# Mutating a minibinder against a bacterial restriction endonuclease domain

The target is a restriction endonuclease domain-containing protein from unclassified bacteria.

Target sequence: MRLVRAARSQYAASGYTRIFADLPGERPPRSLHLPGFSPSRPDLTGRDPANRLLVVEVETCDTLDLEETARQWQLFRAYADNCGGEFHLVVPEECRDRATEILDRLSLRVDRLLSFPLAEA

Starting binder: MFLDRLERRIERALATMEAQGHPRLAEYRETYREFRRHRRRGGHTAHDLIASMSAEERSRLARLLVAVIAAEPDDEDDDDLVDMINALQ

Structure prediction before any mutation:
């Protein structure tokens, strides 16, 4: 939840619009459907200044190694490619290297990998 | 009719994709030509159109419709497109 809020704030400050975030009191993003994949809801979507789609997934260090997480990343990468948009991944700073290792193992490209310190620094 | 509205929606989205430099524009234009050929050959309803298409043609059309939603979001019409995307699978 804190990382979703931090990411949302950074995207809003960077000029992204139509931001939907899975946060209390906000409209969550729609579940994304693509042929050949099970549907899933990303943590955040938005539009860049050129009105291109942004799909964002936020992980905790505990979720990085889950099979479901890998399936979601693969869906969101393929969805972004299908739609001419971008897929960004957000992780806690302390597990950024682990996230990079997993992306490499999956041969999965993200357009941006963001990390934020945990709230208790 | 639904298929007529769908054509207009796809055409608007293709224009948006062109303006944005969408990397798959040529692919989606060809998919749209496929869809129109099936309509000309007697696809009067969405059901009949889908029944006339191969699995590969259905997959290509579904991917185009996903891109249409992304290019031209429309809260009221998008549920119909999602229903069609699911029916193509």
């Amino acid at each position: 939840m804190r990382l979703v809020r931090a990411a949302r704030s950074q995207y809003a400050a960077s000029g992204y619009t139509r931001i939907f975030a899975d946060l209390p009191g906000e409209r969550p993003p729609r579940s994304l459907h693509l042929p050949g994949f099970s549907p899933s809801r990303p943590d955040l979507t938005g539009r860049d200044p050129a009105n291109r789609l942004l799909v964002v997934e936020v992980e905790t260090c505990d979720t990085l190694d889950l099979e479901e997480t890998a399936r979601q990343w693969q869906l969101f990468r393929a969805y972004a490619d299908n739609c001419g948009g971008e897929f960004h991944l957000v992780v806690p700073e302390e597990c950024r290297d682990r996230a990079t290792e997993i992306l490499d193992r999956l041969s999965l490209r993200v357009d941006r990998l963001l990390s934020f310190p945990l709230a208790e620094a | 009719m639904f298929l007529d509205r769908l054509e207009r929606r796809i055409e608007r989205a293709l224009a948006t994709m062109e303006a944005q430099g969408h990397p798959r524009l040529a692919e989606y234009r060809e998919t749209y030509r496929e869809f129109r050929r099936h309509r000309r050959r007697g696809g009067h309803t969405a059901h009949d159109l889908i029944a006339s298409m191969s699995a590969e043609e259905r997959s290509r059309l579904a991917r185009l419709l996903v891109a249409v939603i992304a290019a031209e979001p429309d809260d009221e019409d998008d549920d119909d497109l999602v229903d069609m995307i699911n029916a193509l699978q």

Every structure here, and every gain, loss or tie, is a computed estimate rather than a measurement.

1. What does A70→Y/P73→E do to the starting binder? A70, in helix 4, rests against target C83 and makes a backbone hydrogen bond to target R47; loop residue P73 grazes target R18 and R47. Result: The pair is predicted to impair binding severely, and no reliable pose emerges. Tyrosine may be too large for alanine's place, though losing the rigid proline could also matter.

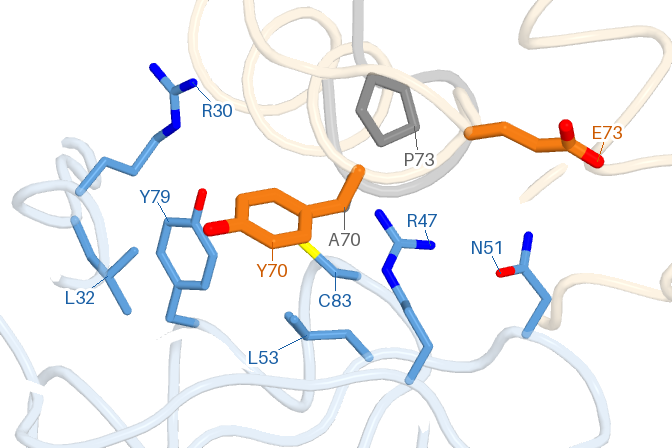
A70→Y/P73→E near target R47, Y79 and C83, with old side chains gray, new ones orange and target residues blue. Dashes in these pictures mark polar contacts in a single prediction; the text goes by what most predictions agree on, which may be fewer bonds.

2. How does R63→L/I69→D fare? In helix 4, R63 lies against target P35, hydrogen-bonds to its backbone, and bonds through its own backbone to target N82. I69 brushes target R47. Result: This design is a poorer predicted binder. L63 contacts P35 and N82 but loses the bond to P35, which D69's new salt bridge with target R30 apparently cannot offset.

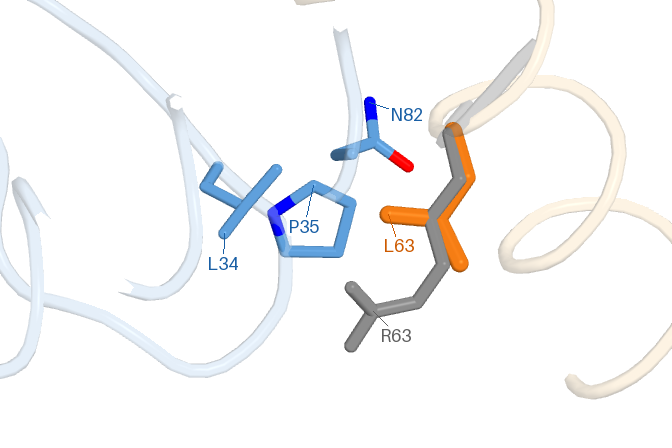
R63→L beside target L34, P35 and N82.

3. What comes of R24→E/Y28→K? Loop residue R24 leans on target N82, and Y28, in helix 2, hydrogen-bonds to that residue's side chain and backbone. Result: The mutations are predicted to improve binding greatly, and this design becomes the current lead. K28 both hydrogen-bonds to N82 and lies against it, while E24 only skims target D81 and N82. Flexible lysine may fit here more easily than tyrosine, but neither mutation is tested alone.

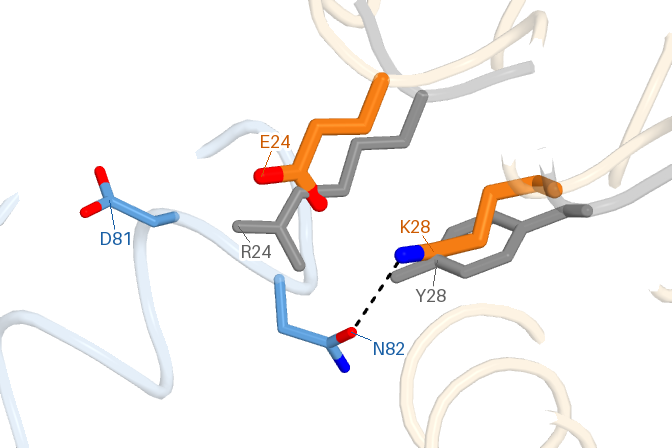
R24→E/Y28→K with target D81 and N82.

4. What happens with R63→Y/I69→L? In the current lead, R63 lies across target L34 and P35, and I69 just reaches target R30. Result: The pair is predicted to be harmless but no improvement, so it is not kept. Y63 covers target L34, P35 and N82 and hydrogen-bonds to the P35 backbone, while L69 makes no lasting contact. An aromatic ring seems acceptable on this largely nonpolar patch.

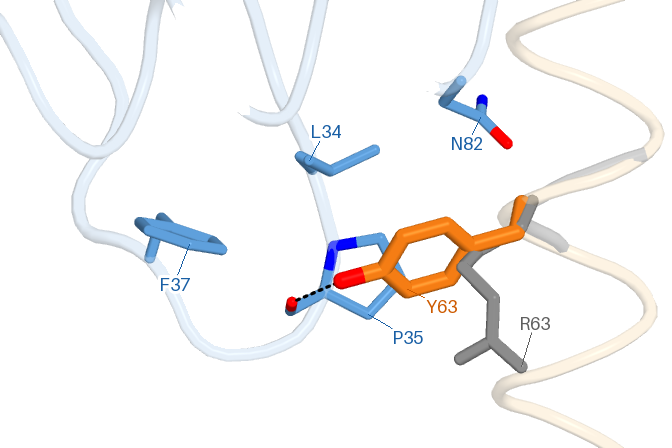
R63→Y with target L34, P35, F37 and N82.

5. What is the effect of K28→A/A67→R? K28 hydrogen-bonds to target N82, and A67, in helix 4, sits lightly against target N82 and C83. Result: The change is predicted to destabilize the complex strongly. R67 forms hydrogen bonds to N82, but A28 loses contact, and binder H22 gives up its bonds to the backbone of target N82 and G84. Arginine may crowd the site, or the lysine may be missed.

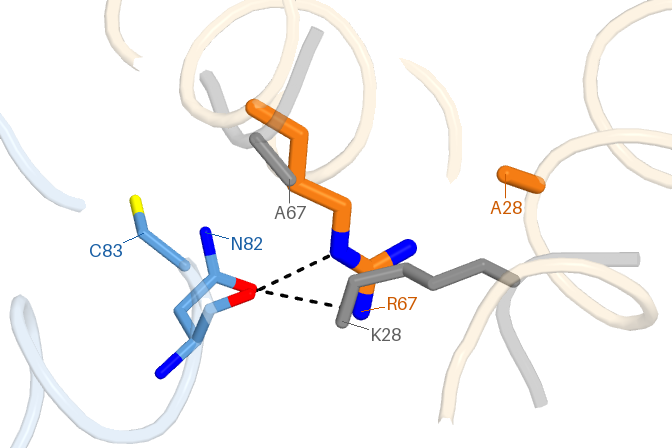
K28→A/A67→R next to target N82 and C83.

6. How does A70→E/Q89→R compare with the current lead? A70 sits against target C83 and R47, and the binder's last residue, Q89, rests on target P35. Result: The pair is predicted to be very damaging, leaving no dependable pose. A larger, charged side chain plausibly fits badly at 70, although R89 may share the blame.

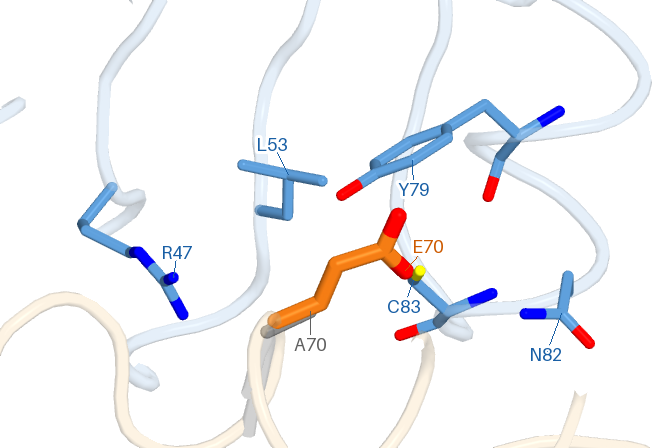
A70→E, laid onto the current lead's pose, among target R47, L53, Y79, N82 and C83.

7. What follows from H22→S/R63→K? Loop residue H22 lies against target C83 and G84 and hydrogen-bonds to the backbone of target N82 and G84; R63 spans target L34 and P35. Result: This is a much poorer predicted binder. S22 makes no stable contact, K63 loses L34, and binder K28 lets go of N82. Serine is probably too short to replace the ring that reaches the end of this target helix.

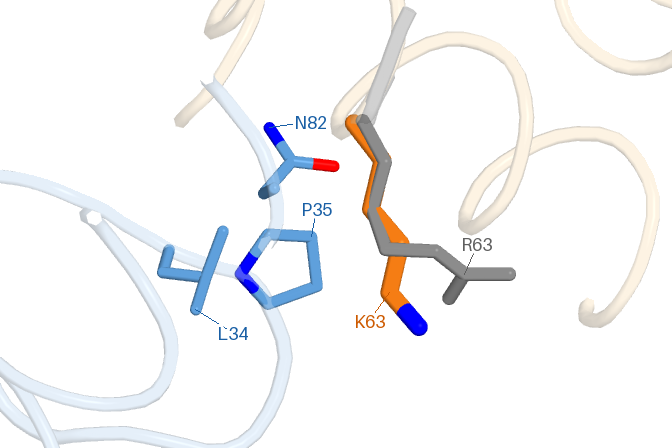
R63→K alongside target L34, P35 and N82.

8. What does V66→A/A71→L do? Both are in helix 4, where V66 presses on target Y79 and A71 grazes target R47 and N51. Result: The pair is predicted to be helpful, giving a new current lead. A66 and L71 touch the target only lightly, but binder A62, A67 and A70 gain contacts with target P35, C83 and Y79, respectively. Trimming the valine may let the helix settle closer, though L71 could contribute too.

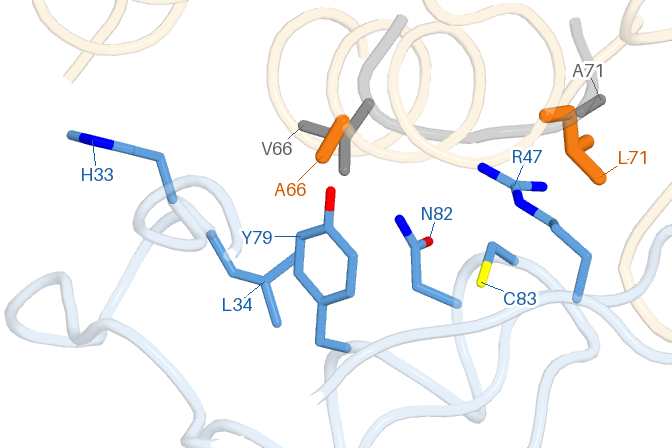
V66→A/A71→L with target H33, L34, R47, Y79, N82 and C83.

9. What about E24→F/D75→E? E24 brushes target N82, and loop residue D75 forms a salt bridge with target R27. Result: The mutations are predicted to impair binding. E75 keeps the salt bridge and F24 finds no lasting partner, so the contacts do little to explain the decline.

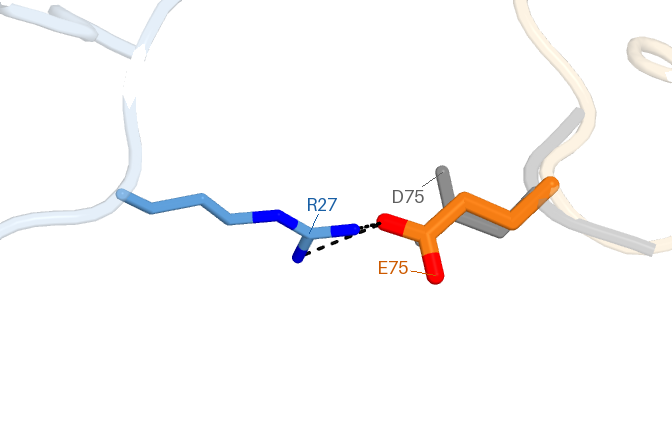
D75→E beside target R27.

10. How does A66→L/N86→D turn out? A66 skims target H33, L34, Y79 and N82, while N86, in helix 5, just touches target H33. Result: The design is predicted to destabilize the complex substantially. L66 meets target L34, but binder H22 and A67 come away from target C83, and A62 from target P35. D86 loses contact. Leucine may prop the helix away from the surface, consistent with the earlier gain when position 66 shrank.

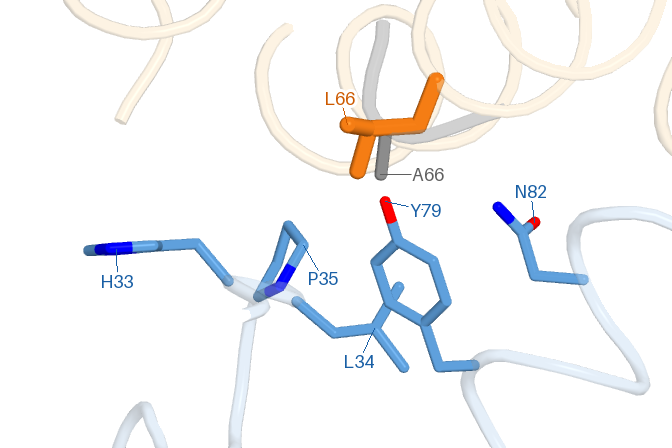
A66→L among target H33, L34, P35, Y79 and N82.

11. What changes with E24→A/A67→S? E24 has only its faint contact with target N82, whereas A67 now nestles against target N82 and C83. Result: The pair is predicted to be harmful. S67 hydrogen-bonds to N82 in place of alanine's close packing, and A24 loses touch. The new bonds may not repay the cost of stripping water from a hydroxyl group.

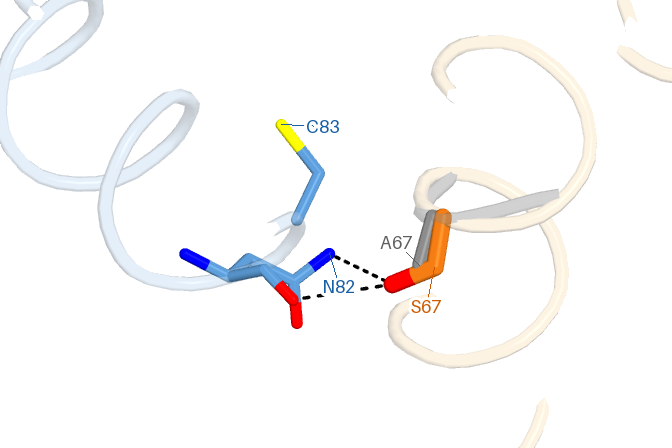
A67→S with target N82 and C83.

12. What is the outcome of A67→L/I69→M? A67 fits against target N82 and C83, and I69 grazes target Y79. Result: A large impairment of binding is predicted. L67 keeps C83 and M69 reaches target R30, but binder H22 loses C83 and binder A70 loses Y79. Extra bulk at 67 probably disturbs the surrounding fit.

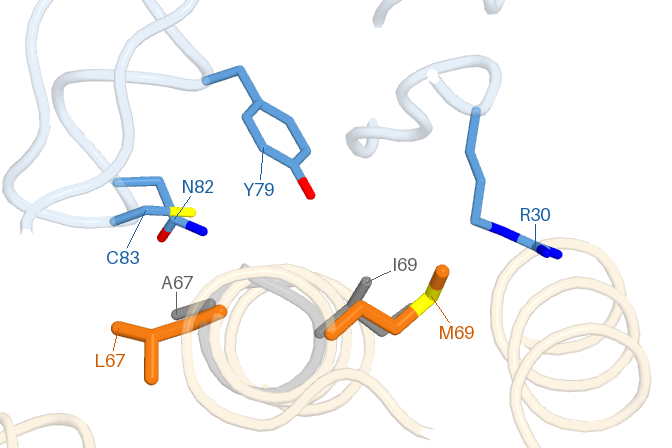
A67→L/I69→M near target R30, Y79, N82 and C83.

13. How does I85→L/Q89→E perform? I85, in helix 5, has no regular target partner; Q89 rests on target P35 and hydrogen-bonds to the backbone of target G36. Result: This design is a poorer predicted binder. L85 brushes target H33, and E89 keeps P35 but loses the G36 bond, perhaps because glutamate lacks glutamine's hydrogen-bond donor. Binder D75's salt bridge with target R27 also disappears.

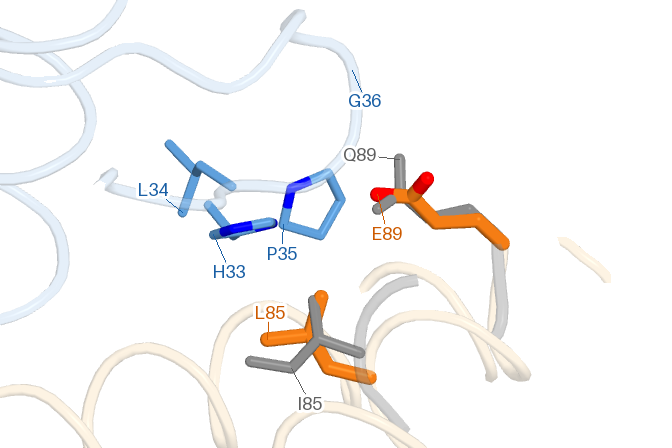
I85→L/Q89→E with target H33, L34, P35 and G36.

14. What does H22→G/K28→L bring? H22 lies on target C83 and bonds to the backbone of target N82, to which K28 also hydrogen-bonds. Result: The pair is predicted to be highly damaging, and the binder cannot be placed with confidence. Neither replacement has a side chain that can hydrogen-bond, so the grip around N82 is probably lost.

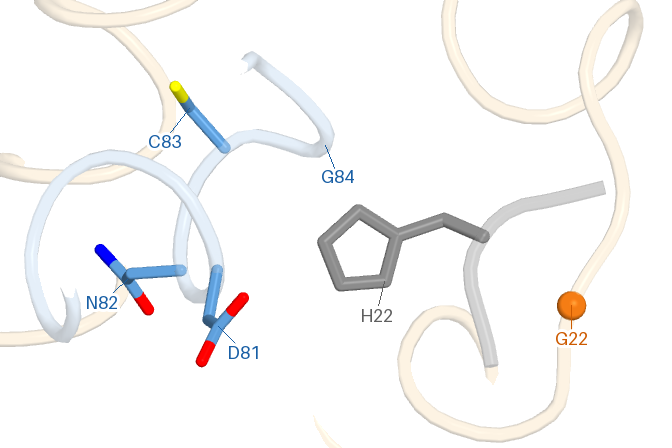
H22→G, laid onto the current lead's pose, beside target D81, N82, C83 and G84.

15. What happens with A62→R/L71→Y? A62, in helix 4, sits against target P35, and L71 lightly touches target R47, N51 and C83. Result: Severe destabilization of the complex is predicted, with no trustworthy pose. Both replacements are larger, and either might prevent the helix from lying close to the target.

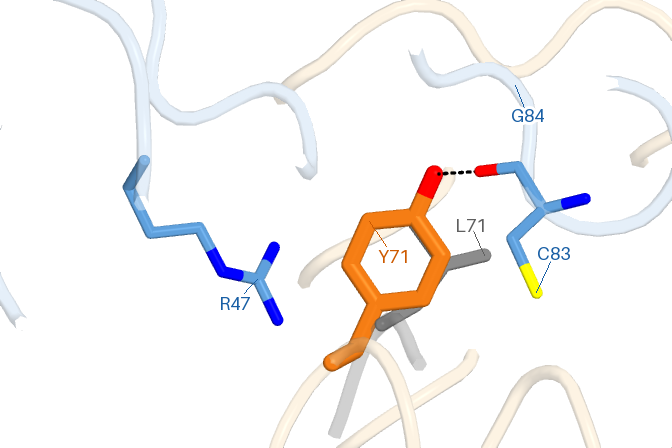
L71→Y near target R47, C83 and G84.

16. How does E24→L/A70→V fare? E24 skims target N82; A70 fits against target Y79 and C83 and makes its backbone bond to target R47. Result: This is a far poorer predicted binder. V70 keeps those contacts and adds target L53, while L24 stays peripheral, so the contacts offer no clear cause. Valine's branched side chain may strain a tight fit, or the glutamate may matter indirectly.

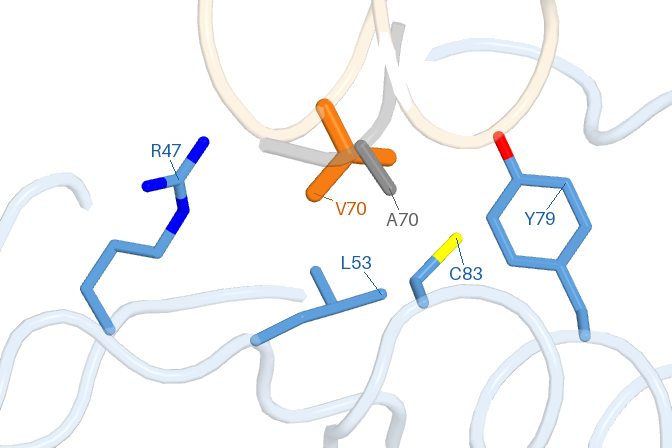
A70→V among target R47, L53, Y79 and C83.

17. What comes of Q20→R/R63→W? Q20, in helix 1, grazes target A50, R52 and C83; R63 rests on target P35 and bonds through its backbone to target N82. Result: The pair is predicted to be advantageous and becomes the current lead. R20 hydrogen-bonds to the backbone of target A50 and N51 and lies against R52 despite their like charges. W63 spreads over target L34, P35 and N82. Since tyrosine covered the same residues without a net gain, tryptophan's broader ring or R20's bonds may make the difference.

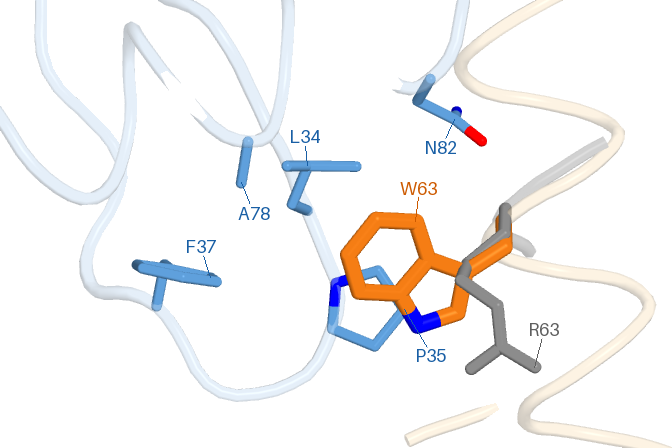
R63→W with target L34, P35, F37, A78 and N82.

18. What is the effect of L71→F/D75→W? L71 brushes target C83, and D75 pairs with target R27. Result: The mutations are predicted to be very harmful. W75 trades the salt bridge for contact with target R30 and L32, and F71 touches the target only lightly. Binder A70 loses target Y79, and binder V82 loses target H33. The missing charge pair and the added bulk are both plausible causes.

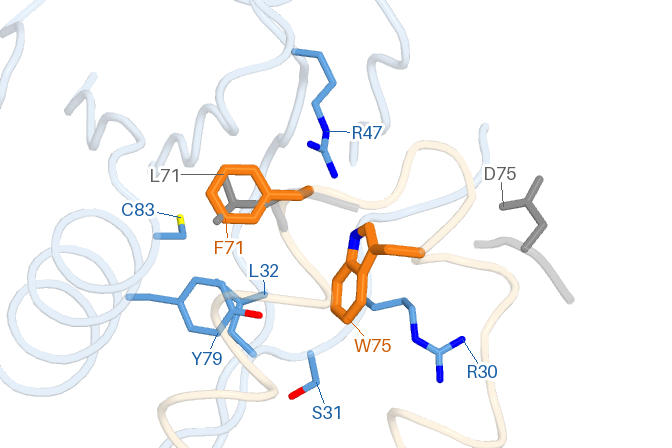
L71→F/D75→W, with the old binder laid onto the new pose, near target R30, L32, R47, Y79 and C83.

The best overall is design 17, a far better predicted binder than the start, with a confidently modelled interface. It carries Q20→R/R24→E/Y28→K/R63→W/V66→A/A71→L.

Final binder: MFLDRLERRIERALATMEARGHPELAEKRETYREFRRHRRRGGHTAHDLIASMSAEERSRLAWLLAAVIALEPDDEDDDDLVDMINALQ

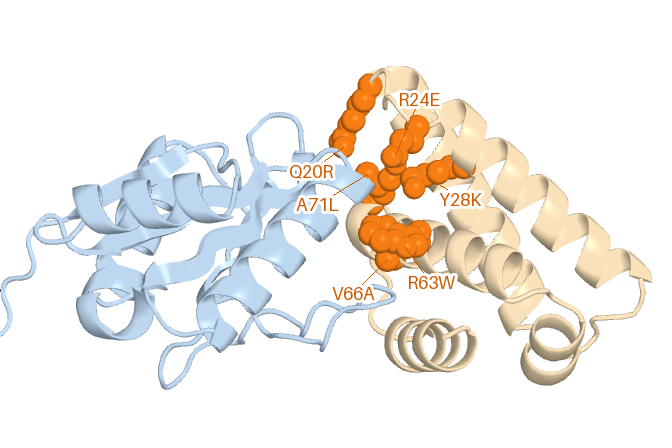
The final complex, with the target pale blue, the binder pale orange and side chains that differ from the start as orange spheres.

What does this target want from a binder? Because the mutations come in pairs, preferences at single positions are inferences. The predictions favor a close-fitting helix 4, with alanine at 62, 66, 67 and 70 facing target P35, Y79, N82 and C83. Every design that enlarges one of these alanines fares worse, even when it adds hydrogen bonds. Position 63 has room for a broad aromatic ring over target L34 and P35, whereas at 71 leucine is favored over phenylalanine or tyrosine.

Around that core, the predictions favor polar side chains that reach specific partners: H22 and K28 for target N82, R20 for the backbone of target A50 and N51, and Q89 for target G36. Binder D75 and D79 form salt bridges with target R27 and R30, while binder V82 and N86 meet target H33. E24 contributes little direct contact, yet every design replacing it declines. The changes to avoid are added bulk at the helix 4 alanines, loss of the hydrogen-bonding side chains at 22 and 28, and removal of the negative charge at 75.